The target is a DUF4369 domain-containing protein from Ekhidna sp.

Target sequence: MIKCLFTIFLLLYGFLSHTQRFSSEVFHDGYLITNEKDSVKGKLKYDLEANIITLVVGGKTLSFSSQKVFYFEIFDKILNNYRQFYSIPHTVNYDYKIPVLFEVVYEGKVSLLRRERIVSRTVNTTFTYWGGGNTFQNMIQYSYYFLDDKGDIRFFSGKKKDLLKYMSDKQSDIKQFIKQNKLNTEHASDLVRITAFYNSI

Starting minibinder sequence: MKFNAKKFFRPGFGRRANAFRQMIRNDASANPALAETVEEILELMDRLEALYEAAEASGSSGLSPEAQAILDQLQAAMDKFFEQLEQ

This is the structural model for those sequences.
Amino acid sequence: MIKCLFTIFLLLYGFLSHTQRFSSEVFHDGYLITNEKDSVKGKLKYDLEANIITLVVGGKTLSFSSQKVFYFEIFDKILNNYRQFYSIPHTVNYDYKIPVLFEVVYEGKVSLLRRERIVSRTVNTTFTYWGGGNTFQNMIQYSYYFLDDKGDIRFFSGKKKDLLKYMSDKQSDIKQFIKQNKLNTEHASDLVRITAFYNSI
Amino acid sequence: MKFNAKKFFRPGFGRRANAFRQMIRNDASANPALAETVEEILELMDRLEALYEAAEASGSSGLSPEAQAILDQLQAAMDKFFEQLEQ
Repeated sequence: MIKCLFTIFLLLYGFLSHTQRFSSEVFHDGYLITNEKDSVKGKLKYDLEANIITLVVGGKTLSFSSQKVFYFEIFDKILNNYRQFYSIPHTVNYDYKIPVLFEVVYEGKVSLLRRERIVSRTVNTTFTYWGGGNTFQNMIQYSYYFLDDKGDIRFFSGKKKDLLKYMSDKQSDIKQFIKQNKLNTEHASDLVRITAFYNSI
Repeated sequence: MKFNAKKFFRPGFGRRANAFRQMIRNDASANPALAETVEEILELMDRLEALYEAAEASGSSGLSPEAQAILDQLQAAMDKFFEQLEQ
């Protein structure tokens, strides 16, 4: 009897862990500034892939595209942290630029920007009592960019070779820092550490 | 409400200002008509940050008349920037 209750509790606990919501799926306290210099405080939900912000003020729901937004800031209640976003002209098709929403992850002489989207990935399951099979699980996919003092934005592939090429003026120091600290340029926290180190030297 | 430079450029903003500077330089690169206004904003931001650092070092509280004057100029420059951005 006690073993059955413990097993049921463990299964319920695991189920609750699978239902965590991503930050882009909830409304957060914050404000936005429009290109017409309006400053509006309310509940904000972002969709960076669509370049849209949904704002709730006084029970009314408003939608803003990146073309109308200058800046927005939230207190992310999932991550328990303040997050800052800009609408920045970025090349989409050769020489054509459109406003794109970017999150600022690290600020320095070279800043680190991020975009995110929710993707569905196939997860192979092992054999179970009722049989195995493929399931779909939502996850966050991040894309990182560097922003320099000239205002140039450059997509970062995640590859160490491309990082060292971008940071070529300090390449030997960066290479040593990565090696000494056993950092992986494809991991977000390590990329932030490398970017911070690059800006400090 | 309308954009408020005093609120946006409050003390401590300078520690998080690099991305803002970089972003408006990107805007000026995409629209050369913004270049003069962007340089004015950048200069005013540098002067304001220096005043905030001096006030912190001296233990002063409140907003000095010099900092308030720069914030008024930043309000005007940002208003001009938004006007040009919408053209």

Every statement about binding rests on a computed assessment of a predicted structure, not on measurement.

## Round 1: I24L

Variant I24L, assessed against the target, shows a large gain in predicted affinity and becomes the template, the design on which further changes are made. Neither isoleucine nor leucine holds a steady contact with the target from this position in binder helix 2, so the contacts do not explain the gain. Leucine generally suits helices better than β-branched isoleucine and may stabilize this one.

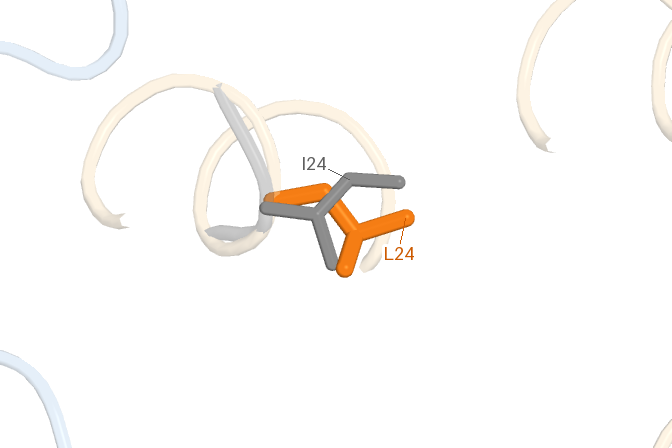
I24L, with no target residue near enough to draw; close-ups show the old side chain in gray, the new one in orange and target residues in blue. In every panel, a dashed line is a polar contact in that particular model; the text counts only contacts that most of the models share.

## Round 2: F20M

The binder is changed by F20M, and predicted binding is impaired. Both side chains reach from helix 2 to target F70 and Y86, but a rigid ring probably fits these aromatic partners better than a flexible thioether. A new contact between binder R25 and target K150 does not compensate, and F20 stays.

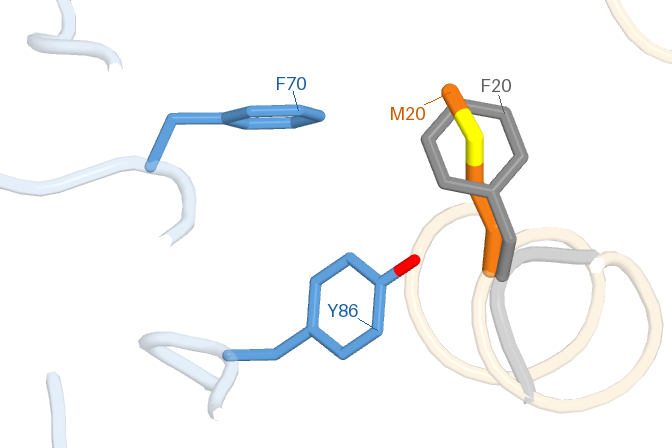
F20M beside target F70 and Y86.

## Round 3: N18A/Q22R

N18A/Q22R yields a binder expected to grip the target far less firmly than the template, and it is set aside. In the template's helix 2, N18 makes a backbone hydrogen bond to target E107 and rests against G108. Binder Q22 hydrogen-bonds to target S111, D149 and the backbone of G108 and K109, while lying against L147 and D148. The variant cannot be placed reliably on the target. Arginine may be too long for the glutamine's site, but either change could be responsible.

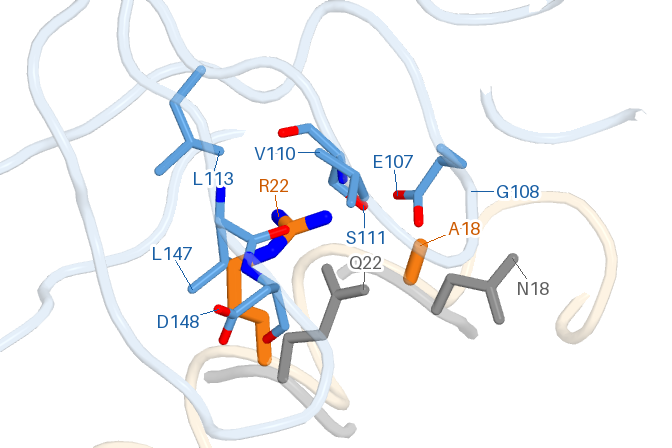
N18A/Q22R overlaid on the template's pose, with target E107, G108, S111, L147 and D148.

## Round 4: N18F

In mutant N18F, predicted binding is greatly diminished, so N18 remains. The asparagine's contacts with target E107 and G108 give way to an uncertain binding arrangement. This single change shows that position 18 is sensitive in its own right, perhaps because a bulky ring cannot sit so close to the target loop.

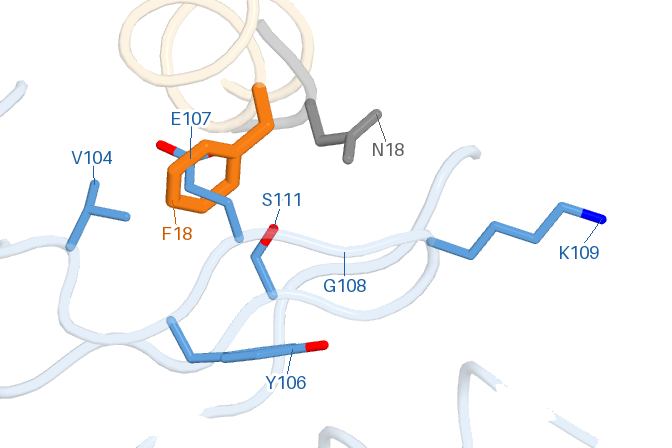
N18F overlaid on the template's pose, near target Y106, E107, G108 and K109.

## Round 5: N18D/A19L

Variant N18D/A19L suffers a large loss in computed affinity and is dropped. In the template, N18 and its helix 2 neighbour A19 make backbone hydrogen bonds to target E107, and A19 also touches target V104. No dependable placement emerges for the variant. Aspartate might be repelled by target E107, and leucine might overfill the alanine's space, but the two effects cannot be separated.

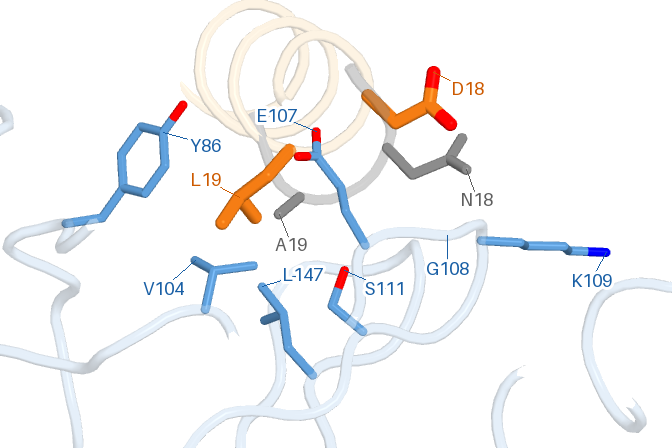
N18D/A19L with target Y86, V104, E107 and G108.

## Round 6: M1G

The change M1G enhances predicted binding and enters the template. At the tip of the binder's N-terminal loop, methionine and glycine make the same backbone-to-backbone hydrogen bond with S39 on a target strand. The contacts therefore leave the gain unexplained, although glycine's flexibility may ease this pairing.

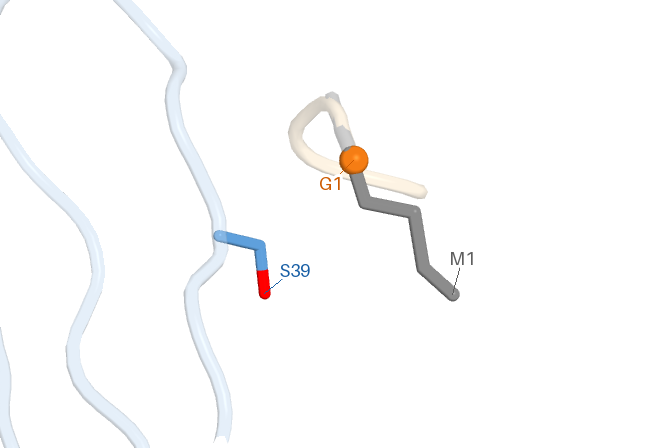
M1G next to target S39.

## Round 7: Q22N/L85V

Q22N/L85V gives a binder modelled to hold the target less firmly, and neither change is kept. Binder N22 hydrogen-bonds to the target backbone at K109, L147 and D148, but lacks the glutamine's bonds to G108, S111 and D149. Binder R25 also loses its bond to the backbone of target D149. In helix 4, V85 touches target N35 as leucine does. The shortened amide is thus the likelier cause, though it is not tested alone.

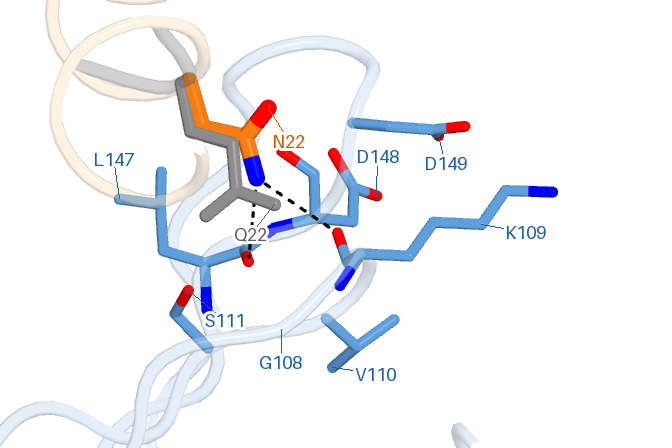
Q22N among target G108, K109, S111, L147, D148 and D149.

## Round 8: F82L

For mutant F82L, computed binding is sharply reduced, and the template stands. F82 extends from binder helix 4 across target I33, N35, K37 and F70, whereas the leucine variant has no well-defined position on the target. A smaller aliphatic group probably cannot replace the broad face of the ring.

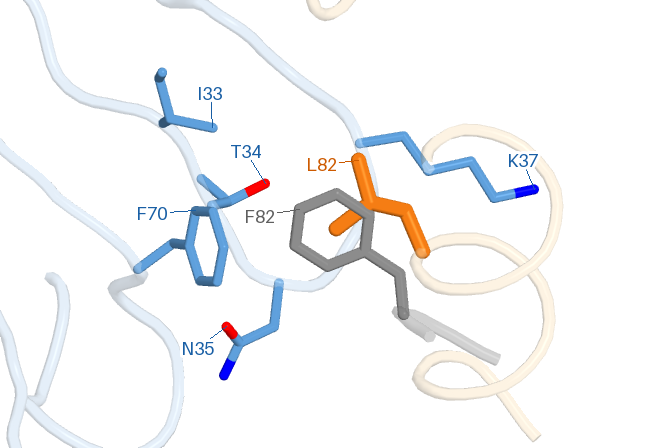
F82L with target I33, N35, K37 and F70.

## Round 9: R16L

Variant R16L shows a large drop in predicted affinity and is not carried forward. In helix 2 of the template, R16 hydrogen-bonds to target Y71; with leucine, the complex is too uncertain for contacts to be assigned. Leucine has neither a charge nor a side-chain donor, which suggests that this position needs polar character.

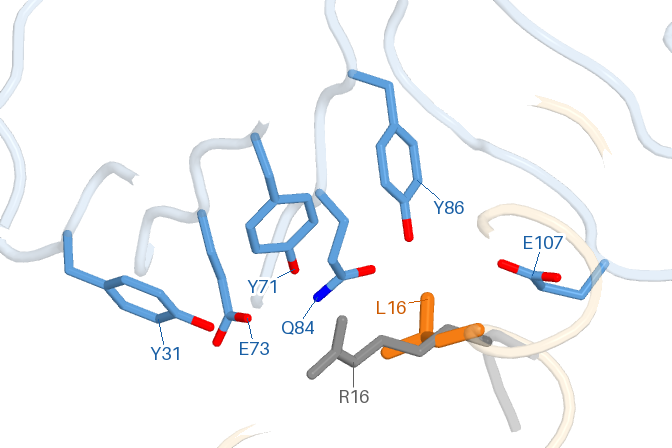
R16L overlaid on the template's pose, near target Y71, E73, Q84, Y86 and E107.

## Round 10: K2R

The binder receives K2R, and a severe impairment of modelled binding follows. K2, in the N-terminal loop, forms a salt bridge with target D38, while arginine only grazes target E36 through S39. Binder A17 and A19 gain contacts with target E107 without offsetting the loss. Because the charge is conserved, lysine's geometry seems to matter, and K2 is retained.

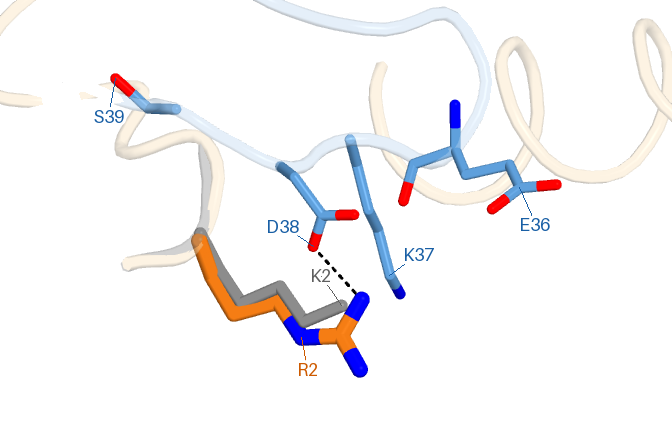
K2R alongside target E36, K37, D38 and S39.

## Round 11: N26S/D27K

N26S/D27K yields a binder predicted to grip more firmly, and both helix 2 changes join the template. S26 keeps the asparagine's contact with target G151, including the hydrogen bond to its backbone, but no longer reaches I88. Where D27 merely brushes target P89, K27 lies against F70 and P89 and hydrogen-bonds to the backbone of S87. Binder L24 now meets target F70 as well. Lysine's long hydrocarbon stem and terminal amine plausibly suit this surface, but the gain belongs to the pair.

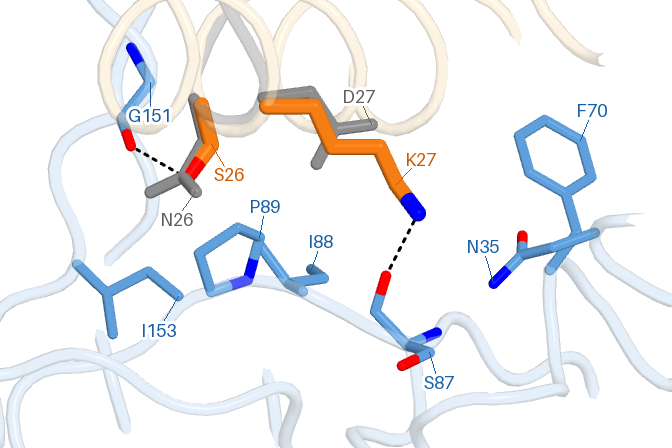
N26S/D27K with target F70, S87, I88, P89 and G151.

## Round 12: F82I

In mutant F82I, expected binding is diminished, so phenylalanine stays. Isoleucine keeps the contacts with target N35 and K37 but misses F70. Binder L24 also leaves target F70, and the salt bridge from binder D79 to target K37 becomes a simple contact. New contacts from binder R25 and E86 do not make up the difference. Together with F82L, this points to a preference for an aromatic ring.

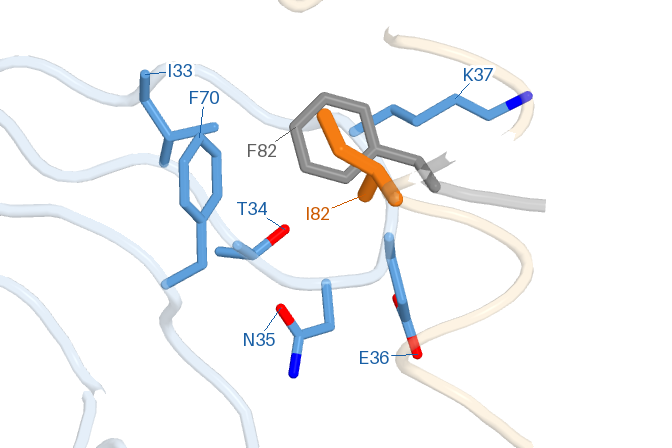
F82I beside target I33, N35, K37 and F70.

## Round 13: S26L

Variant S26L loses predicted affinity and is not adopted. Leucine touches more of the target, spanning I88, P89, G151 and I153, but gives up serine's hydrogen bond to the G151 backbone. That bond appears to be worth more here than added hydrophobic contact.

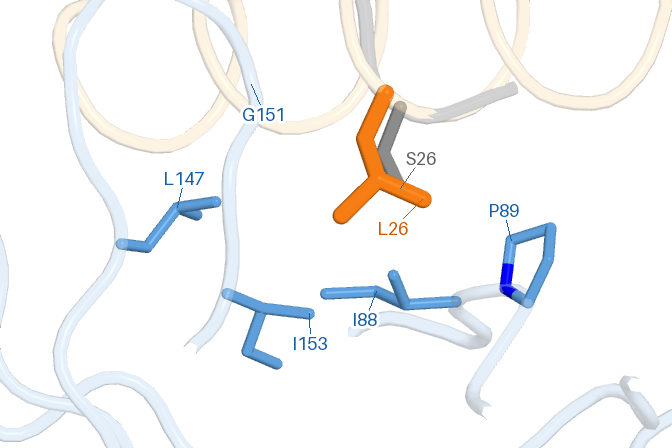
S26L with target I88, P89, G151 and I153.

## Round 14: E86R

The change E86R has essentially no net effect on computed binding, and the template keeps E86. Near the end of helix 4, glutamate sits close to the like-charged target E36, while arginine rests against it without forming a salt bridge. Removing the apparent repulsion may count for little because water screens the charges.

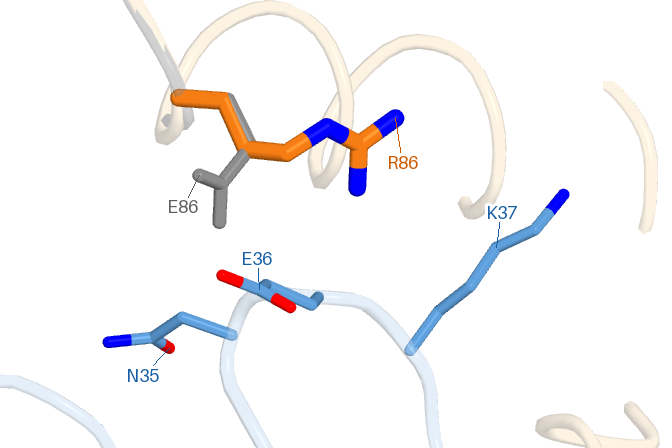
E86R near target N35, E36 and K37.

## Round 15: Q22V/S26D

Q22V/S26D produces a binder expected to hold far less firmly, and it is discarded. V22 touches target L147 and G151 but has none of glutamine's hydrogen bonds. D26 trades the bond to target G151 for contact with P89 and a salt bridge with K97. Binder R16 and N18 gain contacts, but R25 loses its bond to target D149, and K27 leaves target S87 and P89. The lost hydrogen bonds probably dominate, though each change's share is unknown.

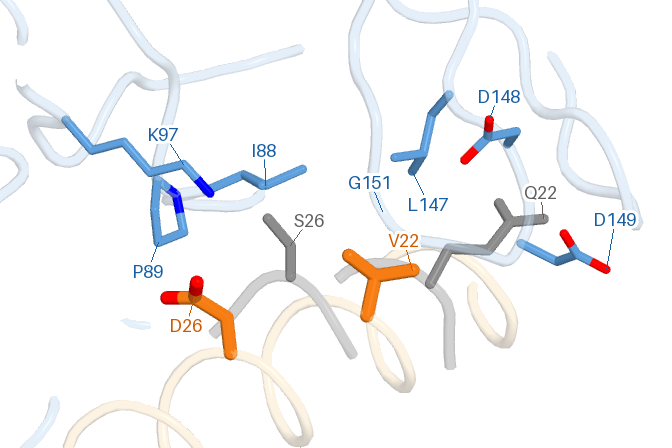
Q22V/S26D among target P89, K97, L147, D149 and G151.

## Round 16: R16K

In mutant R16K, predicted binding is roughly preserved, and the template is unchanged. In this template R16 only skims target Y71, Q84, Y86 and E107, whereas lysine hydrogen-bonds to Y71 and forms a salt bridge with E73. These contacts bring no clear benefit, but the contrast with R16L suggests that either long, basic side chain serves.

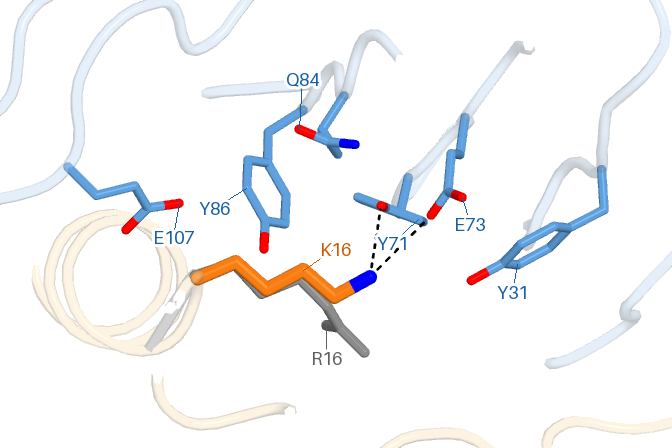
R16K with target Y71, E73, Q84, Y86 and E107.

## The final design and the target's preferences

The highest-ranked design carries M1G/I24L/N26S/D27K. Its interface is modelled with confidence, and its predicted binding is far better than that of the start.

Final sequence: GKFNAKKFFRPGFGRRANAFRQMLRSKASANPALAETVEEILELMDRLEALYEAAEASGSSGLSPEAQAILDQLQAAMDKFFEQLEQ

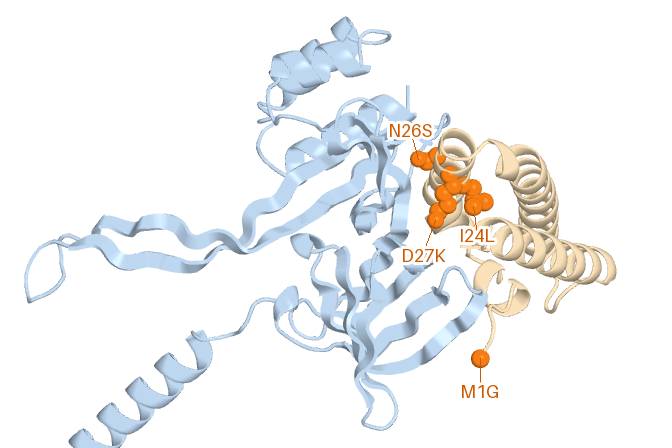
The final complex, with the target in pale blue, the binder in pale orange and side chains that differ from the start as orange spheres.

The predictions favor a binder that covers target F70 and its neighbours with hydrophobic side chains from helices 2 and 4. Phenylalanine is preferred at binder positions 20 and 82, supported by M23, M78 and F81, and leucine is much preferred to isoleucine at 24.

Against the target loops around G108 and D149, the models favor close-fitting, mostly polar binder residues: asparagine at 18, serine at 26 paired with lysine at 27, and probably alanine at 19 and glutamine at 22, which are varied only in double changes. The binder's N-terminal loop pairs with a target strand through its backbone and does best with glycine at 1 and lysine at 2. Position 16 accepts either arginine or lysine, and 86 tolerates either charge.

The predictions argue against an aromatic ring at binder position 18, leucine at 16 or 26, arginine at 2, and removing the rings at 20 or 82. Even conservative substitutions can lower predicted affinity when they give up a well-placed hydrogen bond, salt bridge or aromatic contact.